The target is an HPt domain-containing protein from Crocinitomicaceae bacterium.

Target sequence: MSGNDQEFINEFLQLFIKNNREYLKEMNQAFELKNWAQVKFCAHKIKPSIMVIHAEALNQPILDLNEFAGKQENLEKIPSLMGLLNTKLPVIFNALKDEIK

Starting minibinder: SRRKALKAFKKFLSVLLEAFDAGDDDDEDDEVLDELSDFLKEFVRRYRKRLKKKGKSSKDANKQIGKAARKAFSRMAKVLAGFDDLQ

Folding the sequences together gives this model.
């Protein structure tokens, strides 16, 4: 593997972690303020990354979070969906960080 | 499965790279790009800019980006395959 490939793999992983970690942070802040439009937006921005990495256990939770916040329905279910993301996503980010040289 | 995930990622990346070529690097917003991950768009934009600054054609740059992104995705998928609760 050329040194060029490893540098780009590092950048790919760094951008994945940075981008999604920031949206998760923004989503948590929006949730605390009950800013459901912003929760919807952040969930929408995270959703493609979950799909790309094929984290199937997170597919329905992120779709539900986006839908419930967007329609302002089933809002009582949002805390558990946020809890799941706040548990699983940092574990993913840390595991990928260990692959960065 | 990891093979299925890699196949889907390659198709997704191909769509993204074609969209950048059609957009002539003008950062045109369209709905197909809204469904793509922001990290992947930023990765492609940075890498493409870097390679074109080094004199690569758009076609050669896209080929090299695709190879690098596929390798990065495969490593990411390998790490995540160890988490049974994500499947």

Every structure and binding outcome here is computed from modelled interfaces, and none is measured.

## Candidate 1: A8L/F83L

We begin with two replacements. The binder's Ala8, in helix 1, has no lasting target contact, while its loop residue Phe83 rests on the target's Val91 and Ala95. Against the starting design, the predicted advantage goes to the variant, which becomes the running best.

Leu8 reaches the target's Met51 and Val52, and Leu83 adds Ile92 to the old contacts. Both plausibly bury more nonpolar surface, but we cannot divide the credit.

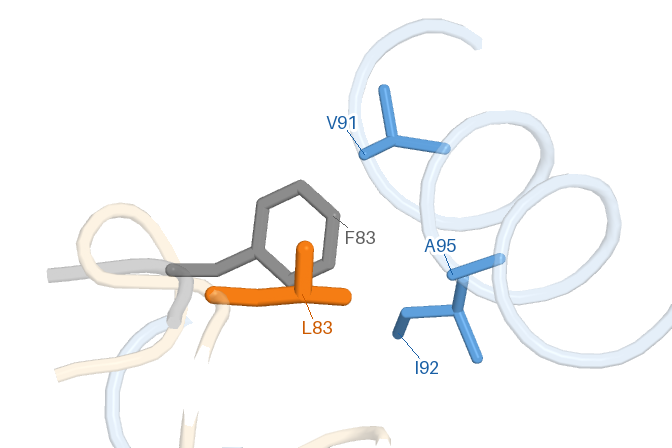
F83L beside target Val91, Ile92 and Ala95, with the old side chain gray, the new one orange and target residues blue. In every panel, a dashed line is a polar contact in that particular model; some don't hold up in repeat predictions, and the text doesn't count them.

## Candidate 2: F73Y

In helix 4, the binder's Phe73 lies against the target's Val52. Following F73Y, the target is predicted to be bound better, so we carry this forward.

Tyrosine keeps that contact and hydrogen-bonds to the Val52 backbone. The added hydroxyl probably helps by finding a polar partner without sacrificing the ring's packing.

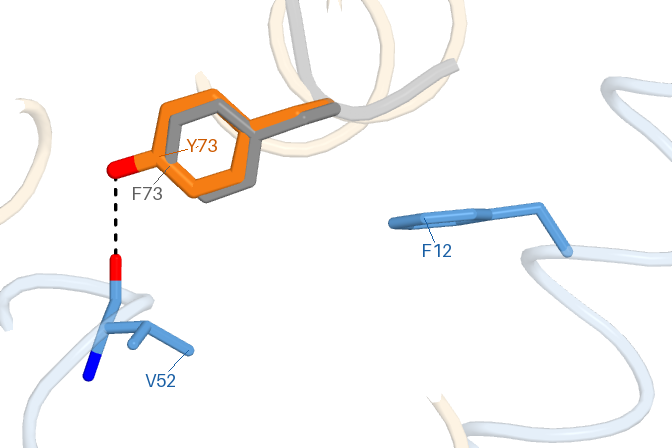
F73Y with target Phe12 and Val52.

## Candidate 3: L6R/L83K

The binder's Leu6, in helix 1, has no regular partner on the target, whereas Leu83 meets target Val91, Ile92 and Ala95. If L6R/L83K is introduced, modelled binding stays about the same, and the running best stands.

Arg6 finds no partner either, and Lys83 only grazes Ala95. Giving up that packing costs little in this pair, which cautions us against crediting Leu83 alone for the earlier gain.

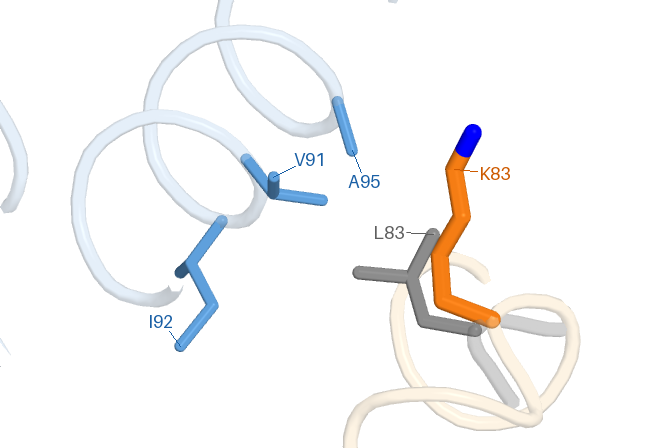
L83K with target Val91, Ile92 and Ala95.

## Candidate 4: D38S

The binder's Asp38, in helix 3, touches and hydrogen-bonds to the target's Tyr23 and forms a salt bridge with its Lys45. With D38S, predicted binding goes down sharply, and we keep aspartate.

Serine merely brushes target Asn19 and Tyr23, and the binder's first helix loses contacts with target Met51, Val52 and His54. The cost may reflect this wider shift, so we cannot simply blame the missing charge.

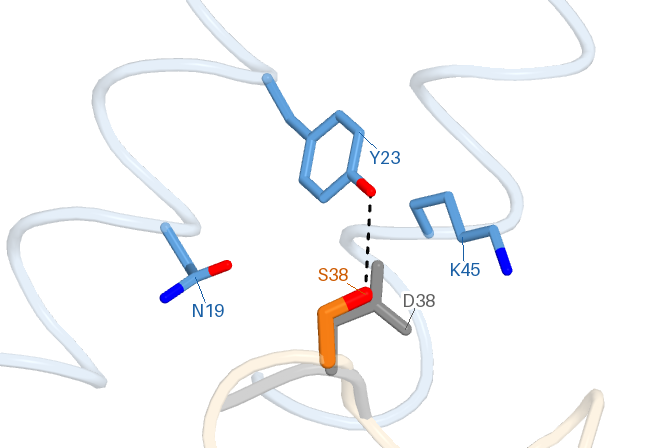
D38S with target Asn19, Tyr23 and Lys45.

## Candidate 5: D85P

Near the binder's C-terminus, loop residue Asp85 makes a backbone hydrogen bond with the target's Lys88. The computed outcome of D85P is no real change in binding, and it is set aside.

Proline scarcely reaches Lys88, and the binder's Leu86 loses its backbone bond to target Ala57. These tail bonds appear to contribute little.

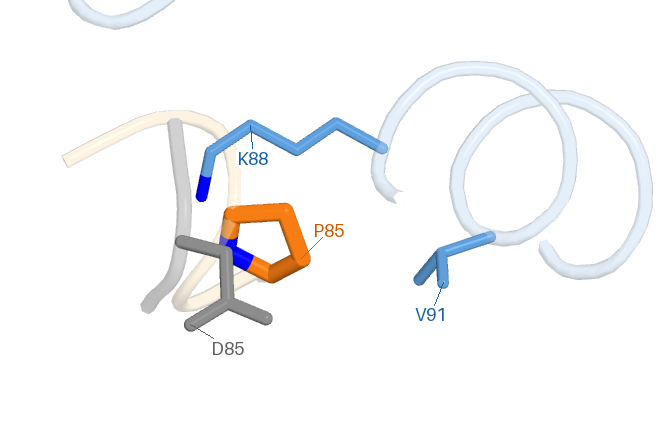
D85P with target Lys88 and Val91.

## Candidate 6: S1H

At the opposite end, the binder's Ser1 makes a backbone hydrogen bond with the target's His54. S1H versus the running best is a predicted tie, so serine stays.

Histidine makes the same bond, as we might expect when the backbone does the work.

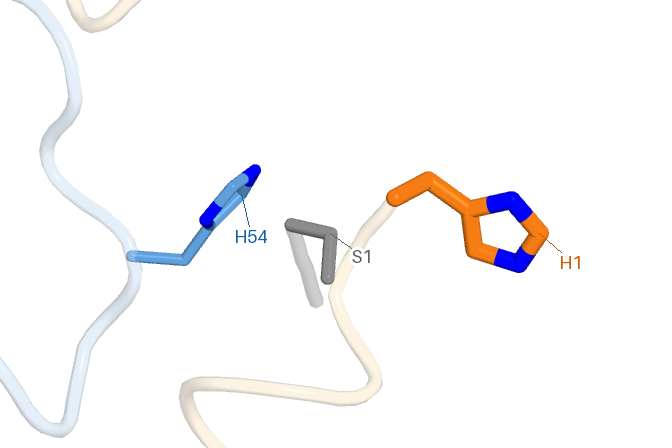
S1H with target His54.

## Candidate 7: F43T

The binder's Phe43, in helix 3, sits against the target's Glu11, Phe12 and Leu15. Following F43T, the target is expected to be bound far worse, and the replacement is dropped.

Threonine touches target Phe8, Glu11 and Phe12 but misses Leu15, while the binder's first helix loses contacts with target Val52 and His54. A small polar side chain probably cannot fill the largely hydrophobic space that the ring occupies.

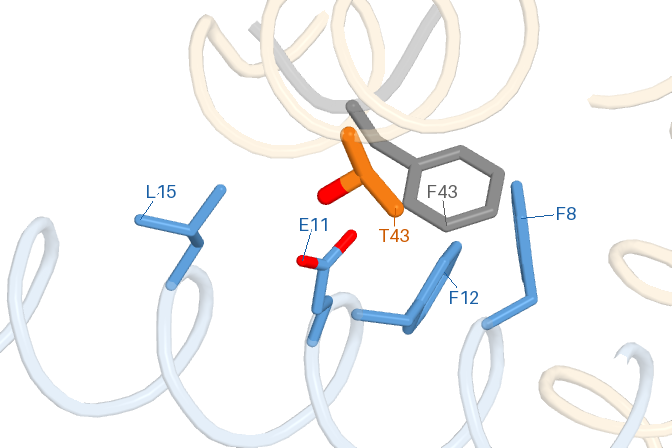
F43T with target Phe8, Glu11, Phe12 and Leu15.

## Candidate 8: D85F

We return to the binder's Asp85 and its backbone bond with target Lys88. If D85F is introduced, predicted binding holds roughly level, leaving the running best in place.

The ring spreads over target Lys88, Val91 and Ile92, but the binder's Leu86 again loses its bond to target Ala57. These effects may cancel, or, given the proline result, this position may simply matter little.

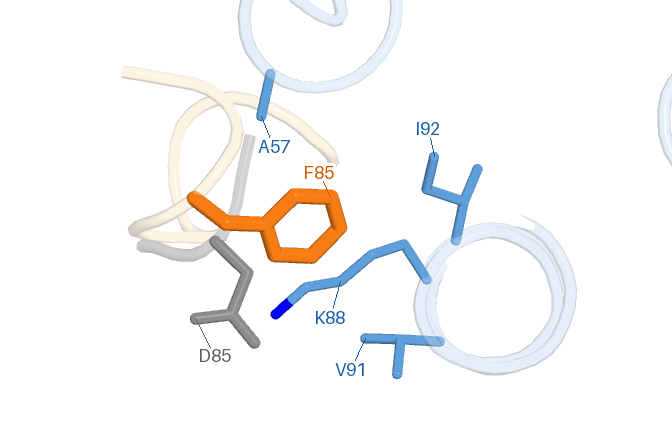
D85F with target Ala57, Lys88, Val91 and Ile92.

## Candidate 9: Q87M

The binder's last residue, Gln87, only skims the target's Glu56 and Ala57. With Q87M, modelled binding stays put, and we retain glutamine.

Methionine settles against target Ala55 and Ile92, while the binder's Asp85 and Leu86 each give up a contact. The tail seems to exchange one arrangement for a comparable one.

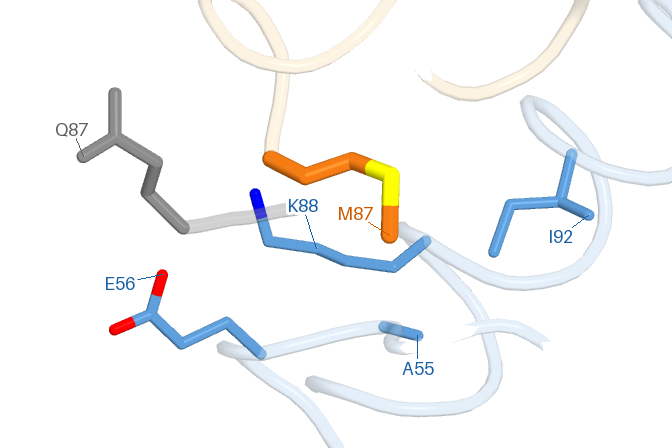
Q87M, with the old binder laid onto the new pose, near target Ala55, Glu56, Lys88 and Ile92.

## Candidate 10: D38V/A68F

The binder's Asp38 engages target Tyr23 and Lys45, and its Ala68, in helix 4, touches target Phe8. The predicted outcome of D38V/A68F is essentially unchanged binding, so neither is kept.

Val38 still leans on Tyr23, without the hydrogen bond or salt bridge, and Phe68 still meets Phe8. Unlike the serine result, this suggests that aspartate is replaceable, although Phe68 could be compensating.

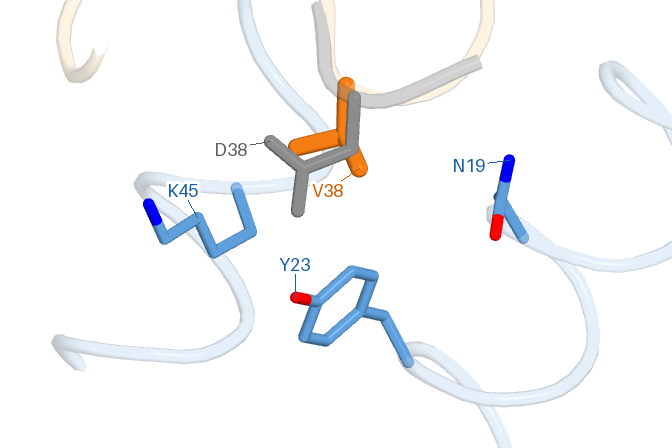
D38V with target Asn19, Tyr23 and Lys45.

## Candidate 11: S37P

In the loop just before helix 3, the binder's Ser37 contacts the target's Pro48 and hydrogen-bonds to its Ser49. For S37P versus the running best, the predicted advantage is the variant's, and it takes over.

Proline keeps the Pro48 contact and gives up the hydrogen bond, while the binder's Phe39 now rests on target Ser49. Proline restricts the backbone and often suits the start of a helix, so it may hold this segment in a favorable shape.

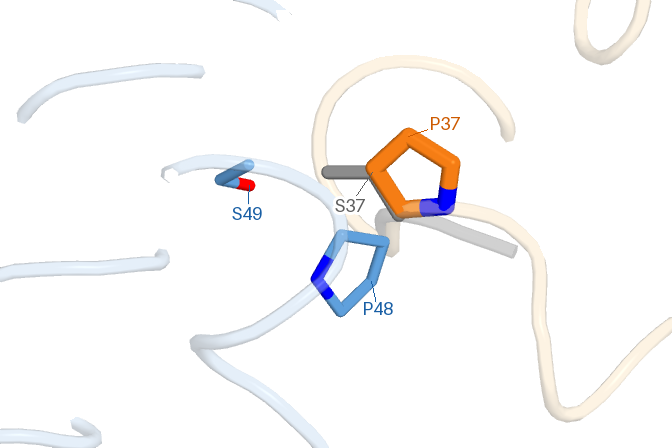
S37P with target Pro48 and Ser49.

## Candidate 12: R75V

The binder's Arg75, in helix 4, hydrogen-bonds to target Gln6, lies along Ile9 and forms a salt bridge with Glu99, but also sits near the target's positive Lys101. Following R75V, the target is predicted to be bound about as well, and arginine stays.

Valine keeps contact with Ile9 and Glu99. Removing the repulsion may offset losing the polar bonds.

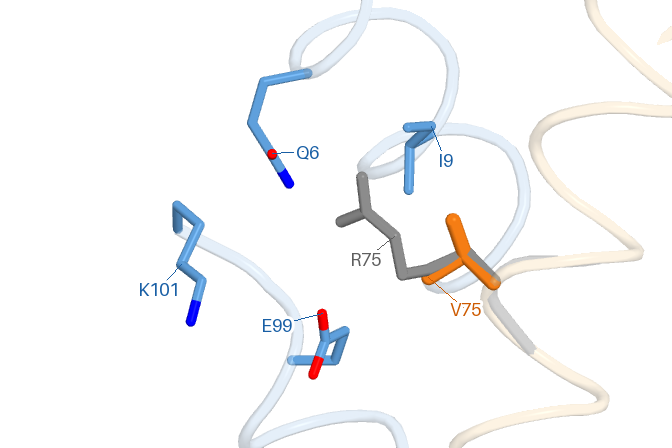
R75V with target Gln6, Ile9, Glu99 and Lys101.

## Candidate 13: D38G/A72G

Here the binder's Asp38, partner of target Tyr23 and Lys45, changes along with Ala72, which faces target Ile9 and Phe12 from helix 4. If D38G/A72G is introduced, computed binding remains much the same, and the running best is unchanged.

Both glycines make only glancing contact, and the binder's Tyr73 picks up target Phe12. Once more the Lys45 salt bridge looks dispensable, so the contacts do not explain why serine fares so poorly.

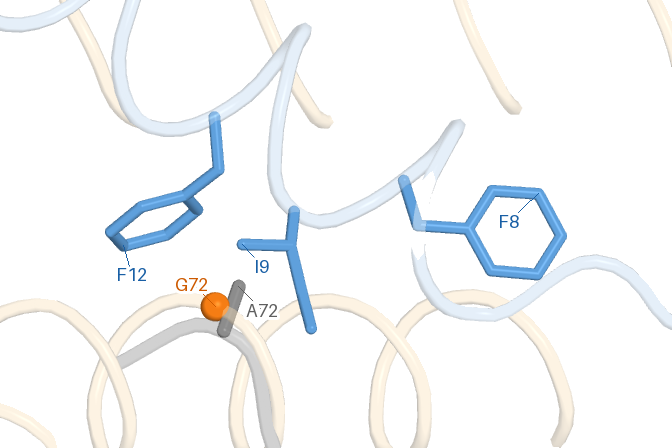
A72G with target Phe8, Ile9 and Phe12.

## Candidate 14: P37I

The binder's Pro37 rests against the target's Pro48. With P37I, predicted binding falls steeply, so proline remains.

Isoleucine finds no lasting contact. The binder's Phe39 also leaves target Ser49, and its Arg46 loses a salt bridge to target Glu11. Since both serine and proline do better, this turn probably needs a compact residue with suitable backbone geometry more than hydrophobic bulk.

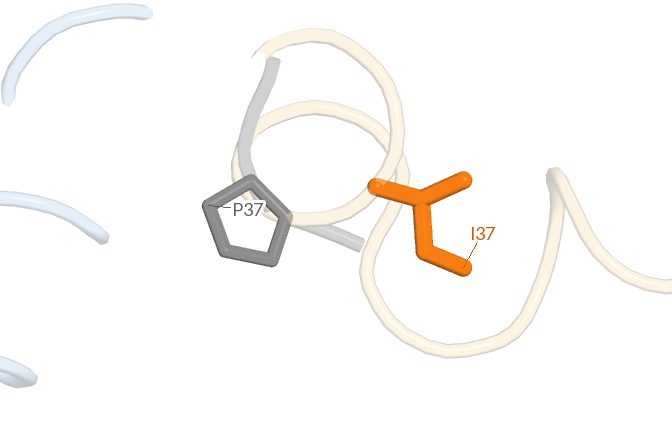
P37I, with the old binder laid onto the new pose and no target residue close enough to be drawn.

## Candidate 15: A68L

The binder's Ala68 touches the target's Phe8. The modelled outcome of A68L is no appreciable change in binding, and we keep alanine.

Leucine meets the same ring and gains no new partner. As with phenylalanine, extra size here seems tolerated but unrewarded.

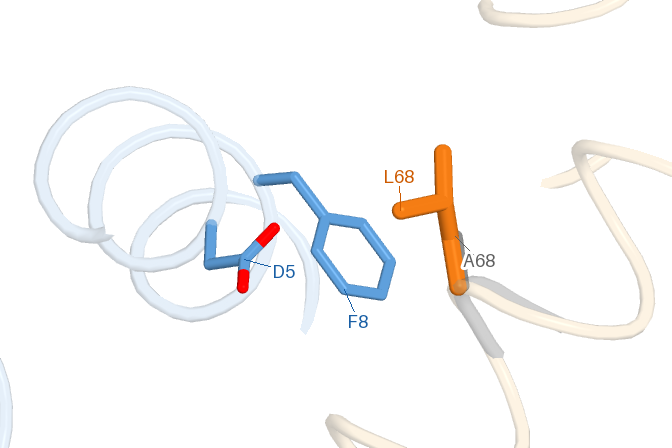
A68L with target Asp5 and Phe8.

## Candidate 16: A72G

The binder's Ala72, against target Ile9 and Phe12, now changes alone. A72G versus the running best is a predicted draw, and is not adopted.

Glycine only brushes target Ile9, Phe12 and Leu13, and the binder's Tyr73 again reaches Phe12, perhaps making up for the missing methyl group. This also suggests that A72G is not masking a large penalty from D38G in their pair.

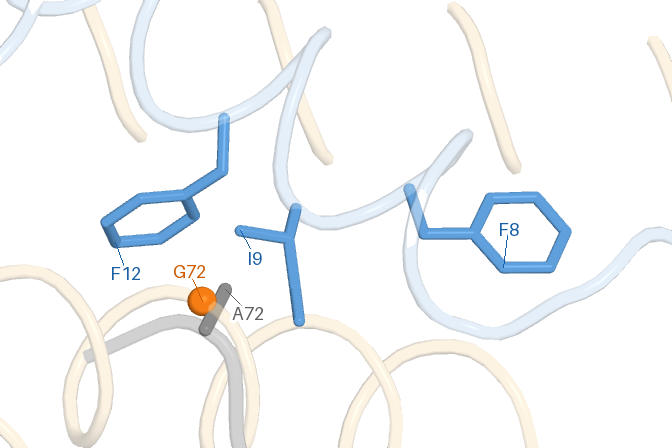
A72G with target Phe8, Ile9 and Phe12.

## What this target wants

The overall best is candidate 11, carrying A8L/S37P/F73Y/F83L. It has a confidently modelled interface and is predicted to bind far better than the starting design.

Final sequence: SRRKALKLFKKFLSVLLEAFDAGDDDDEDDEVLDELPDFLKEFVRRYRKRLKKKGKSSKDANKQIGKAARKAYSRMAKVLAGLDDLQ

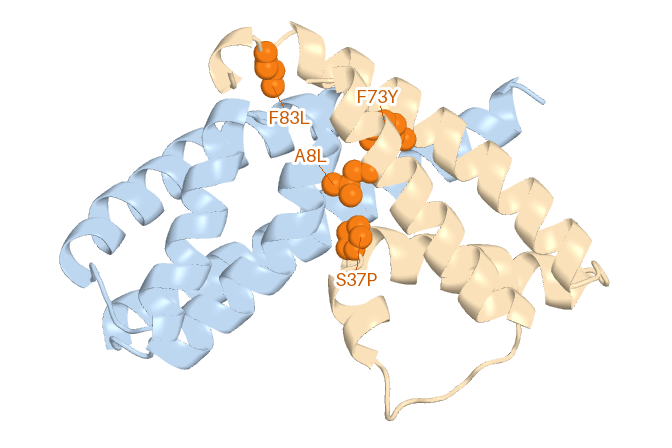
The final complex, with the target pale blue, the binder pale orange and side chains that differ from the start shown as orange spheres.

The predictions favor a hydrophobic core over the target's Phe12, Leu15 and Phe16. The binder's Phe43 should stay large and nonpolar. Its Phe39, Met76, Val79 and Leu80 also carry the modelled interface, though they are untested.

Around that core, the predictions favor binder Pro37 against target Pro48, Tyr73 bonding to the backbone of target Val52, and leucines at binder positions 8 and 83, supported only as a pair. Binder positions 1, 68, 72, 75, 85 and 87 tolerate the replacements tried without a predicted gain.

They argue against threonine at binder position 43, isoleucine at 37 and serine at 38, where aspartate is a safe choice but its charge does not appear essential.